The target is a putative toxin-antitoxin system toxin component of the PIN family, from an Algoriphagus species.

Target sequence: MVPPKFRVILDTNIWLSLLIRGGFPAIFELVEAKQIQILLSIELLDEFLEVAGRPKFQKYFSTTDRDSFLRFLLQKGELVNVNTKPSDCRDSKDNFLLGLAEDGKATHLLTGDHDLLVLNPFRETKILQISDFLKEFE

Starting binder sequence: MSKKNYEGFDSEKMFKLVNKIISIGKEKGLQEAESLGRVLSIAVRVMANPNEDSLESLKSAVKEMKSMTTDEEFQEAVDRFIEAIDKLL

The predicted pose of the binder on its target:
Amino acid sequence: MVPPKFRVILDTNIWLSLLIRGGFPAIFELVEAKQIQILLSIELLDEFLEVAGRPKFQKYFSTTDRDSFLRFLLQKGELVNVNTKPSDCRDSKDNFLLGLAEDGKATHLLTGDHDLLVLNPFRETKILQISDFLKEFE
Amino acid sequence: MSKKNYEGFDSEKMFKLVNKIISIGKEKGLQEAESLGRVLSIAVRVMANPNEDSLESLKSAVKEMKSMTTDEEFQEAVDRFIEAIDKLL
């Protein structure tokens, strides 16, 4: 079995998009084929659960759907203990993603957040929109 | 009002225990149980902000999950998880 070449962080909004729309099926296929390794941190998972629990999302997915998606993340993801605390992002709440990228040796951080995108590349990590990342597999 | 100090809480240890339960549950065909999803949600919140109330909630959810099957391997993994929670309380 060939180890994954890509170590990938998906931001909270991408997690929500996957859950709401049944998502970006290419991402699920790449994970199952072991071509990408999803990176997780407790901070990222906690943010996801916080945001996904907001009332405005209740019409898009059930708690059962959210919990099933969480099971997928925990089964397939690699938990990184994040100790690095960068201050490169102007919005301090996004800096935990940069810490995860550094401590997790991420190759890619996928986001639509402009405050993160303007930092591309962050050290060894490319910061891209998910659509741009997926073009590498066409 | 929790008075216990949970500084140095080992989130990686709890995450590994959670993954063991997920793995055994998948092997035994138990992966779709709603009780497992609830345990996972609470466990993430405990790992992010451990405190006595959330640990008690986790223990309660894990005990409920234990009742979903008579499978001995699954129940042993759940018992180890409960023991780890009790050591923190």

Every structure and outcome here is a computed prediction, and none rests on a binding measurement.

## Design 1: positions 15, 37, 41 and 45

We change the binder's phenylalanine 15 to leucine, glycine 37 to histidine, serine 41 to tryptophan and arginine 45 to aspartate. On the target, Phe15 packs against Leu74 and Leu79, Gly37 grazes Asp67 and Arg71, Ser41 hydrogen-bonds to Asp67, and Arg45 forms a salt bridge with Asp46 while touching Leu49. Are these substitutions likely to harm predicted binding?

Result: Yes, they are predicted to be very harmful. No reliable pose emerges. Placing an aspartate opposite the target's Asp46 may contribute, but the substitutions cannot be judged separately.

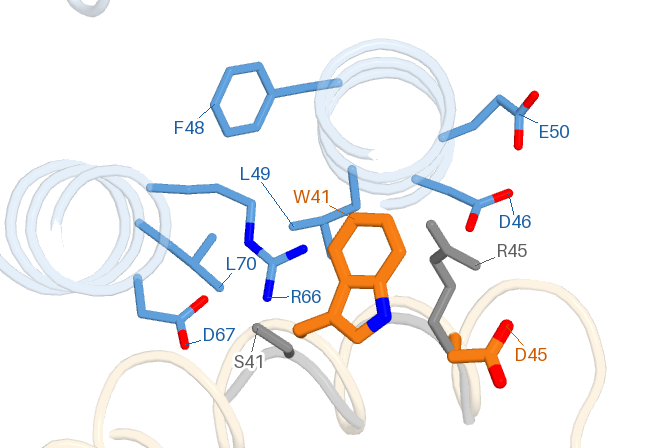
Serine 41 to tryptophan and arginine 45 to aspartate, with old side chains in gray, new ones in orange, and target residues including Asp46, Leu49 and Asp67 in blue. In every panel, a dashed line is a polar contact in that particular model; the description keeps to bonds found in a majority of the models.

## Design 2: position 15

Now take phenylalanine 15 to methionine, replacing the ring that lies against the target's Leu74 and Leu79. Which is predicted to bind more tightly, this design or the starting binder?

Result: Neither; they look about equivalent, and we keep the starting binder. The pose changes, and Met15 makes no consistent target contact, so the tie does not show that methionine can do the ring's job.

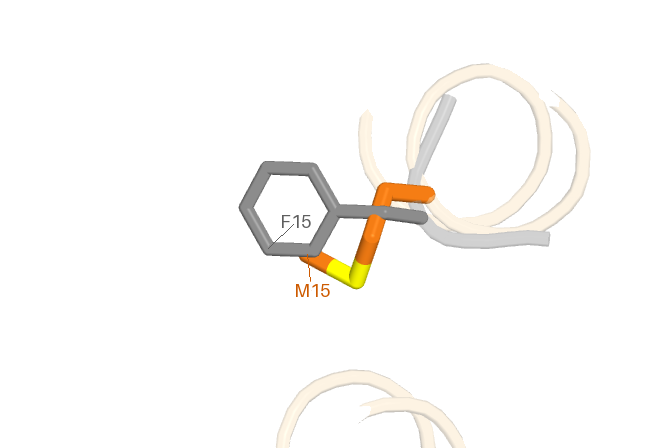
Phenylalanine 15 to methionine, with no target residue near enough to be drawn.

## Design 3: position 22

The binder's Ile22 rests against the target's Gln75. Is weaker binding predicted on changing isoleucine 22 to valine?

Result: Yes, much weaker binding is predicted. The binder no longer docks convincingly. Valine is only one carbon smaller, which suggests that this contact needs isoleucine's reach or shape.

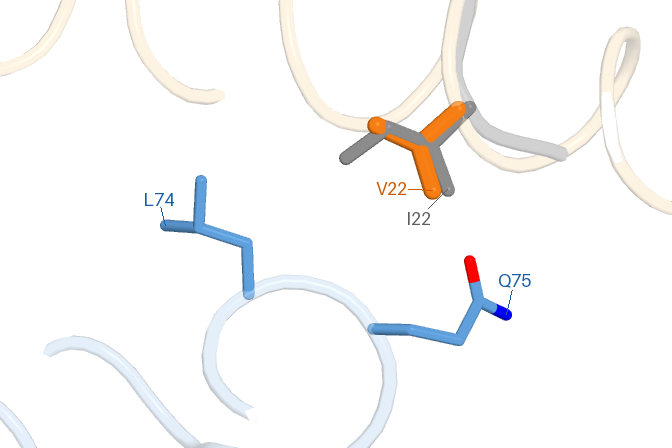
Isoleucine 22 to valine, beside target Leu74 and Gln75.

## Design 4: position 12

Next comes glutamate 12 to leucine, where the glutamate lies against the target's Asn81. Does this design lose predicted affinity?

Result: Yes, a great deal of predicted affinity is lost. Its placement becomes uncertain. A greasy side chain may suit this polar neighbor poorly, though that contact hardly explains so large a drop.

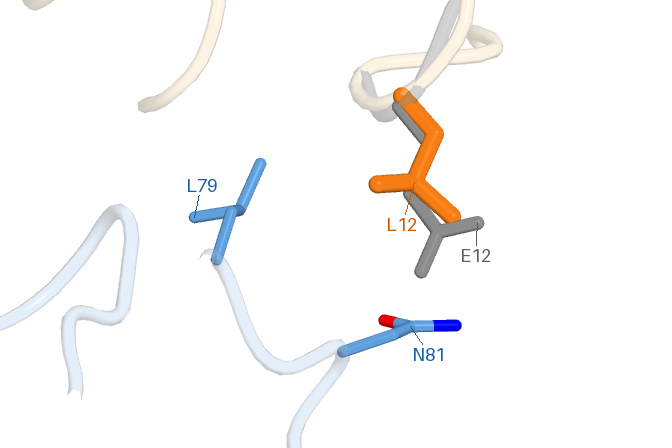
Glutamate 12 to leucine, beside target Leu79 and Asn81.

## Design 5: positions 22, 31, 37 and 47

We combine isoleucine 22 to aspartate, glutamine 31 to aspartate, glycine 37 to phenylalanine and methionine 47 to isoleucine. On the target, Ile22 touches Gln75, Gln31 makes a backbone hydrogen bond with Arg71, Gly37 skims Asp67 and Arg71, and Met47 packs against Ile42. Is binding expected to suffer?

Result: Yes, it is predicted to suffer badly. No dependable complex is found. Since even valine fares poorly at 22, a short, charged aspartate is one plausible cause.

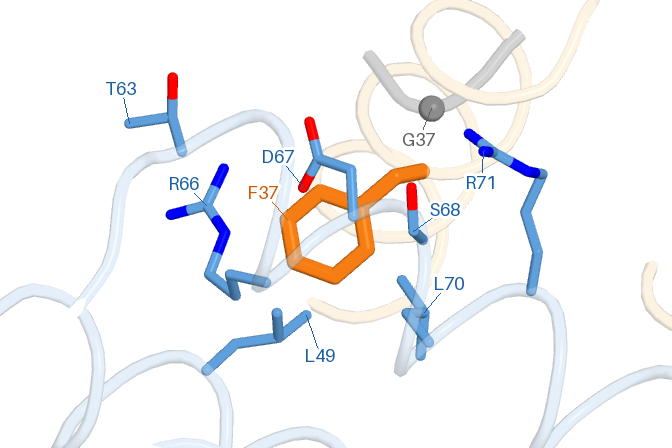
Glycine 37 to phenylalanine, near target Asp67, Leu70 and Arg71.

## Design 6: positions 11, 22, 37 and 41

Consider serine 11 to tryptophan, isoleucine 22 to leucine, glycine 37 to histidine and serine 41 to isoleucine. Ser11 has no lasting target contact, while the others meet the target at Gln75 (Ile22), Asp67 (Ser41) and, lightly, Asp67 and Arg71 (Gly37). Which is expected to bind more tightly, this design or the best design so far?

Result: The best design so far, by a wide predicted margin. The new design finds no settled position. Isoleucine cannot make Ser41's side-chain hydrogen bond, and added bulk may crowd the interface.

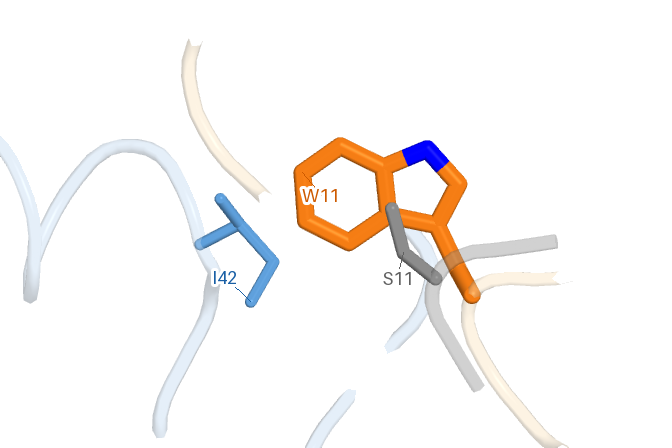
Serine 11 to tryptophan, beside target Ile42.

## Design 7: positions 12, 31, 36 and 40

Here we have glutamate 12 to tyrosine, glutamine 31 to glutamate, leucine 36 to lysine and leucine 40 to aspartate. Glu12 touches the target's Asn81. The other three all contact its Arg71, with the binder's Leu40 also reaching Leu74. Would we anticipate a drop in predicted binding?

Result: Yes, far weaker binding is predicted. The docking is unresolved. Lys36 may repel the target's Arg71, and Asp40 may bury a charge, but neither is tested alone.

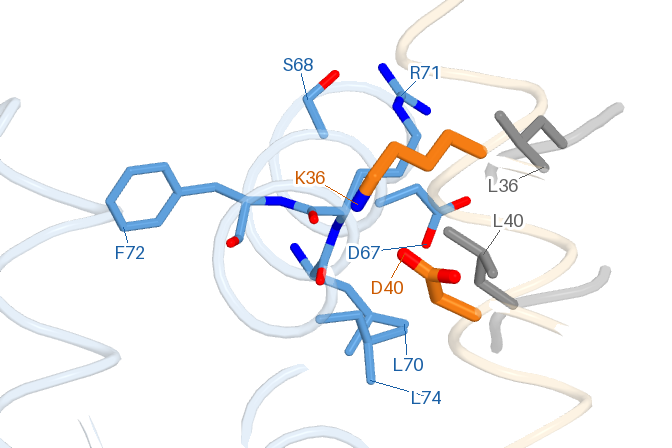
Leucine 40 to aspartate and leucine 36 to lysine, near target Leu70, Arg71 and Leu74.

## Design 8: positions 12, 34, 40 and 45

Try glutamate 12 to glutamine, glutamate 34 to aspartate, leucine 40 to asparagine and arginine 45 to glutamine. On the target, Glu12 touches Asn81 and Glu34 hydrogen-bonds to Thr64. The binder's Leu40 packs against target Arg71 and Leu74, and its Arg45 pairs with Asp46 and touches Leu49. Is predicted affinity lost?

Result: Yes, predicted affinity falls sharply. No trustworthy arrangement appears. Glutamine cannot form the salt bridge to Asp46, and the shorter Asp34 may miss Thr64, so several losses could add up.

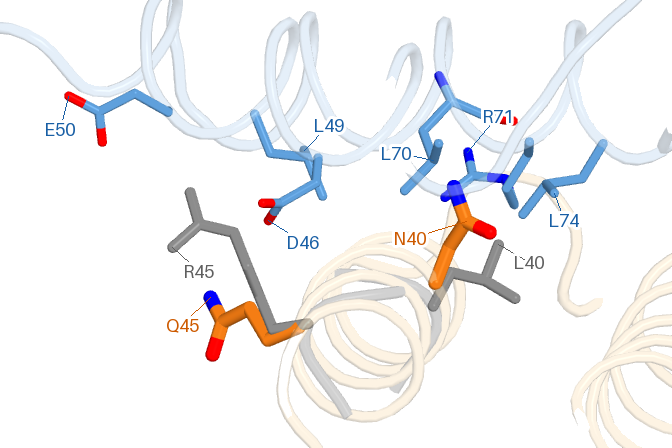
Leucine 40 to asparagine and arginine 45 to glutamine, near target Asp46, Leu49, Arg71 and Leu74.

## Design 9: positions 19, 23, 37 and 81

We change asparagine 19 to arginine, serine 23 to lysine, glycine 37 to leucine and phenylalanine 81 to leucine. Asn19 brushes the target's Leu74, and Gly37 its Asp67 and Arg71; Ser23 and Phe81 make no regular contact. Is this likely to be harmful?

Result: Yes, a large loss of binding is predicted. The binder cannot be placed reliably. Leu37 may lack room, or losing Phe81 may disturb the binder's own fold.

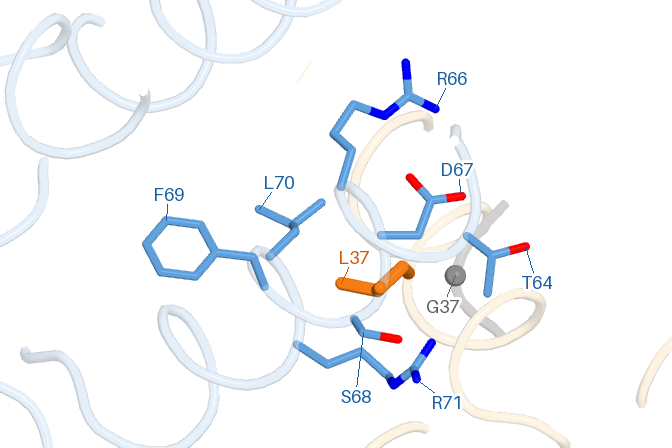
Glycine 37 to leucine, near target Asp67, Leu70 and Arg71.

## Design 10: position 40

The binder's Leu40 packs against the target's Arg71 and Leu74. If we change leucine 40 to serine, which is predicted to bind more tightly, this design or the best design so far?

Result: The serine design, by a large predicted margin, and it becomes the best design so far. Ser40 sits against the target's Leu70. The binder's Phe15 gains the target's Leu40, and its Asn19 now packs against target Leu74 and hydrogen-bonds to that residue's backbone. Leu36's contact with target Arg71 and Ser41's hydrogen bond to Asp67 are lost. Perhaps the smaller side chain lets the binder's first helix settle closer to the target.

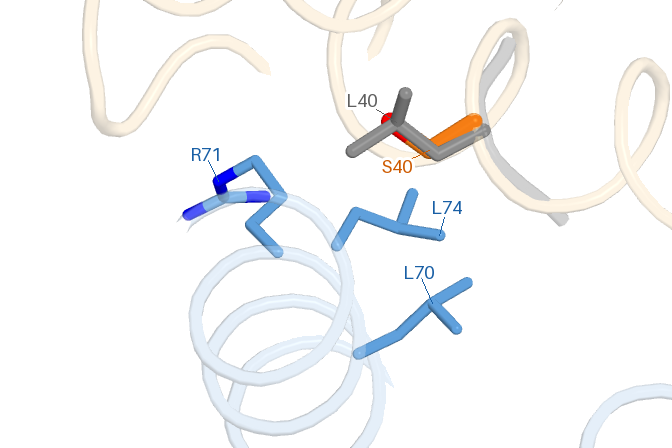
Leucine 40 to serine, beside target Leu70, Arg71 and Leu74.

## Design 11: positions 11, 15, 37 and 38

With Ser40 retained, we add serine 11 to glycine, phenylalanine 15 to glutamate, glycine 37 to alanine and arginine 38 to leucine. On the target, Ser11 now touches Ile42, and Phe15 covers Leu40, Leu74 and Leu79. Gly37 and Arg38 graze its Asp67, with Gly37 also near Arg71. Is this design predicted to bind less well than the best design so far?

Result: Yes, much weaker binding is predicted. No clear binding mode remains. A charged glutamate among three target leucines is a likely contributor.

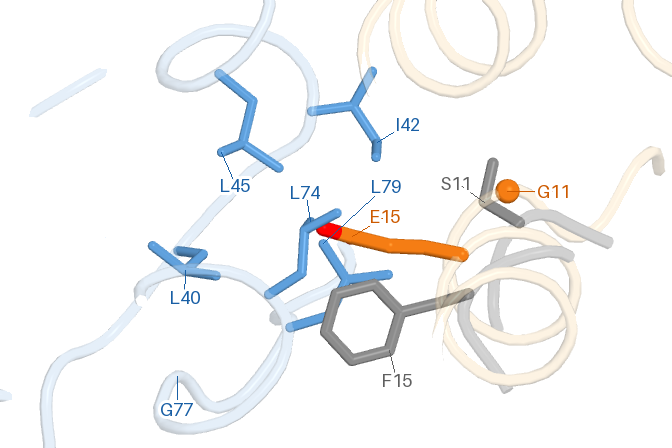
Phenylalanine 15 to glutamate and serine 11 to glycine, near target Leu40, Ile42, Leu74 and Leu79.

## Design 12: positions 11, 19, 40 and 54

Take serine 11 to alanine, asparagine 19 to arginine, serine 40 to glycine and serine 54 to arginine. On the target, Ser11 touches Ile42, Asn19 hydrogen-bonds to Gln75 and the Leu74 backbone, and Ser40 meets Leu70. Ser54 has no stable contact. Does predicted affinity drop?

Result: Yes, predicted affinity drops steeply, although a pose survives. Ala11 keeps the Ile42 contact, and Arg54 stays unengaged. Arg19 hydrogen-bonds to the target backbone at Leu74 and Gly77 and leans on Gln75, while Ile22 gains target Leu74. Gly40 only skims target Leu70 and Leu74, so lost packing or a floppier helix may be responsible.

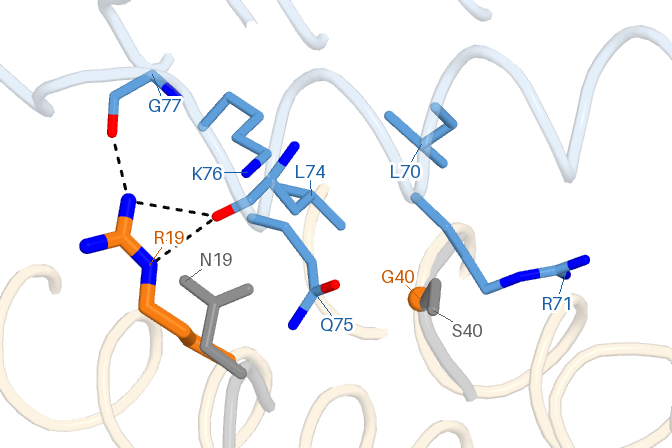
Asparagine 19 to arginine and serine 40 to glycine, near target Leu70, Leu74, Gln75 and Gly77.

## Design 13: positions 31, 44, 47 and 48

Now consider glutamine 31 to valine, valine 44 to tryptophan, methionine 47 to phenylalanine and alanine 48 to proline. Gln31 no longer holds a target contact. On the target, Val44 packs against Leu45 and Leu49, Met47 against Ile42, and Ala48 against Asp46. Is predicted binding likely to be harmed?

Result: Yes, severe harm is predicted. No credible complex forms. Tryptophan may overfill valine's site, and proline may distort the binder's second helix.

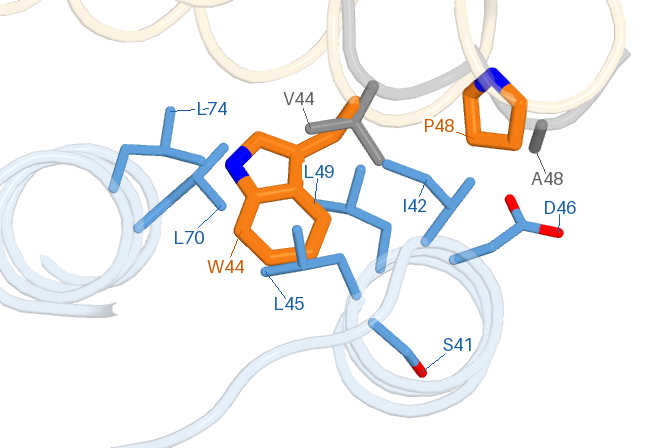
Valine 44 to tryptophan and alanine 48 to proline, near target Leu45, Asp46 and Leu49.

## Design 14: position 37

The binder's Gly37 makes only glancing contact with the target's Asp67 and Arg71. With glycine 37 to phenylalanine alone, which is expected to bind more tightly, this design or the best design so far?

Result: The best design so far is predicted to bind far more tightly. The new design has no well-defined pose. Glycine probably allows a close approach that a side chain obstructs, consistent with the earlier designs that change this position.

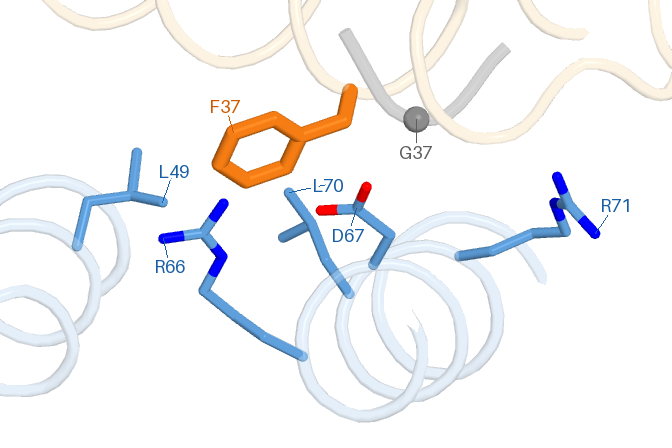
Glycine 37 to phenylalanine, near target Arg66, Asp67, Leu70 and Arg71.

## Design 15: positions 19, 22, 37 and 47

We combine asparagine 19 to threonine, isoleucine 22 to leucine, glycine 37 to arginine and methionine 47 to tryptophan. On the target, Asn19 hydrogen-bonds to Leu74 and Gln75, Ile22 packs against Arg71 and Gln75, Gly37 brushes Asp67 and Arg71, and Met47 touches Ile42. Would we anticipate a fall in predicted binding?

Result: Yes, far weaker binding is predicted. The docking is again uncertain. Crowding at 37 could be enough, and threonine may be too short for Asn19's hydrogen bonds.

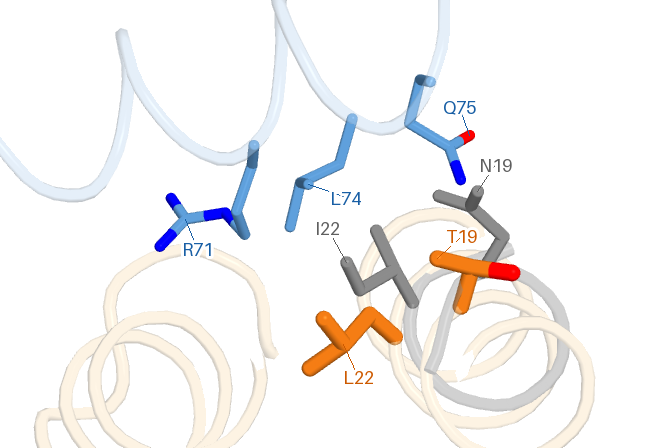
Asparagine 19 to threonine and isoleucine 22 to leucine, beside target Arg71, Leu74 and Gln75.

## Design 16: positions 11, 12, 15 and 40

Try serine 11 to aspartate, glutamate 12 to serine, phenylalanine 15 to tryptophan and serine 40 to valine. On the target, Ser11 meets Ile42, Glu12 now just grazes Leu79, Phe15 covers Leu40, Leu74 and Leu79, and Ser40 touches Leu70. Does this design lose predicted affinity?

Result: Yes, the predicted loss is large. No convincing fit is found. Larger side chains at 15 and 40 may undo the closer seating inferred for Ser40.

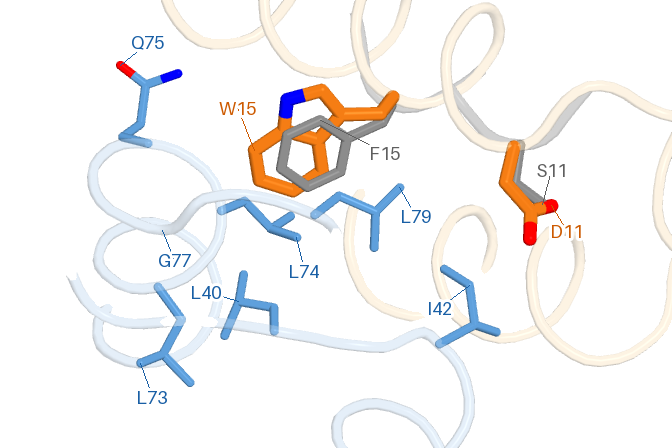
Phenylalanine 15 to tryptophan and serine 11 to aspartate, near target Leu40, Ile42, Leu74 and Leu79.

## Design 17: positions 7, 11, 19 and 23

Here we have glutamate 7 to serine, serine 11 to lysine, asparagine 19 to arginine and serine 23 to asparagine. Glu7 has no persistent contact. On the target, Ser11 touches Ile42, Asn19 hydrogen-bonds to Leu74 and Gln75, and Ser23 hydrogen-bonds to Gln75. Is this likely to harm predicted binding?

Result: No, it is predicted to be beneficial, and this becomes the best design so far. Ser7 stays unengaged, Lys11 brushes target Ile42 and Leu79, and Asn23 keeps the bond to Gln75. Arg19 hydrogen-bonds to the target backbone at Leu74 and Gly77. Ser40 gains target Arg71 and Val44 gains Leu74, though Arg45 now approaches the like-charged target Arg66.

Arginine suits the exposed backbone carbonyls at a helix end, which may help here. But Arg19 also appears in designs 9 and 12, so the credit stays with the combination.

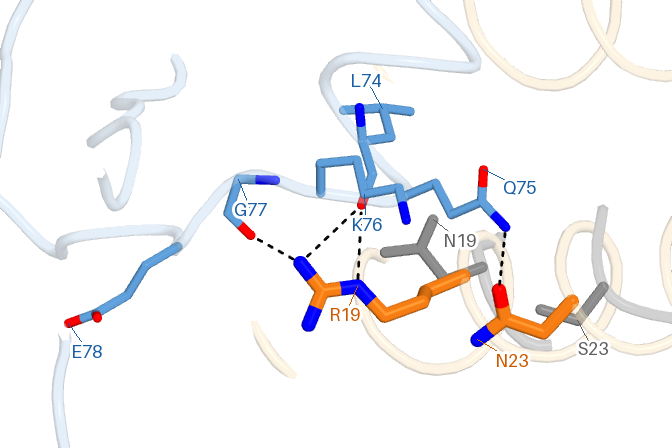
Asparagine 19 to arginine and serine 23 to asparagine, beside target Leu74, Gln75 and Gly77.

## Design 18: positions 15, 33, 34 and 48

To that design we add phenylalanine 15 to methionine, alanine 33 to proline, glutamate 34 to glutamine and alanine 48 to proline. Ala33 has no steady partner. On the target, Phe15 covers Leu40, Leu74 and Leu79, Glu34 touches Thr64, and Ala48 meets Asp46. Which is expected to bind more tightly, this design or the best design so far?

Result: The best design so far, by a wide predicted margin. The new design yields no reliable pose. Prolines lack the backbone hydrogen that helices rely on, so they may deform the second helix.

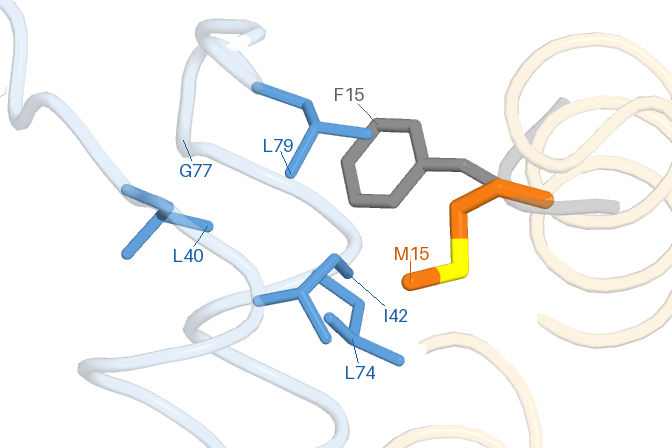
Phenylalanine 15 to methionine, near target Leu40, Leu74 and Leu79.

## What this target wants

Design 17 is the best overall, with a confidently modelled interface and much stronger predicted binding than the start. It carries leucine 40 to serine along with its own substitutions at 7, 11, 19 and 23.

Final binder sequence: MSKKNYSGFDKEKMFKLVRKIINIGKEKGLQEAESLGRVSSIAVRVMANPNEDSLESLKSAVKEMKSMTTDEEFQEAVDRFIEAIDKLL

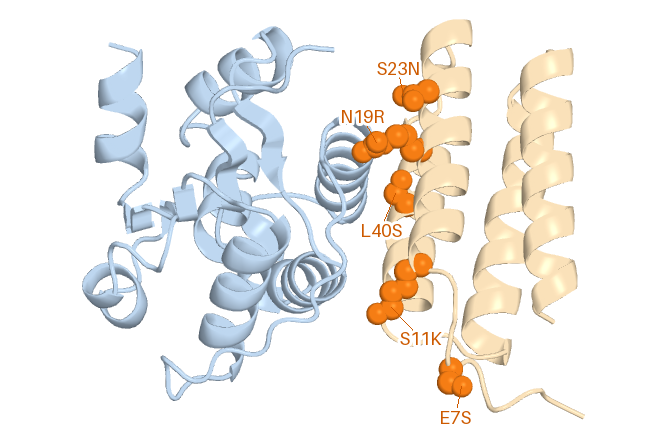
The final complex, with the target in pale blue, the binder in pale orange, and side chains that differ from the start as orange spheres.

On the binder's first helix, the predictions favor Phe15's ring against the target's Leu40, Leu74 and Leu79, and Ile22's full reach toward its Arg71 and Gln75. They also favor hydrogen-bonding side chains at 19 and 23, facing the target's Gln75 and the backbone at Leu74 and Gly77.

On the second helix, they favor small residues, with glycine at 37 and serine at 40, the only substitution that improves predicted binding on its own. The hydrophobic Val44 nestles among the target's Leu45, Leu49, Leu70 and Leu74. Around it, Met47 covers target Ile42, Ala48 meets Asp46, Glu34 touches Thr64, and Ser41 again hydrogen-bonds to Asp67.

The predictions argue most directly against bulk at 37, shortening Ile22 and, in the starting binder, leucine at 12. On the weaker evidence of combined substitutions, they also disfavor glycine at 40, a charge at 15, large rings at 44 and 47, and prolines in the second helix.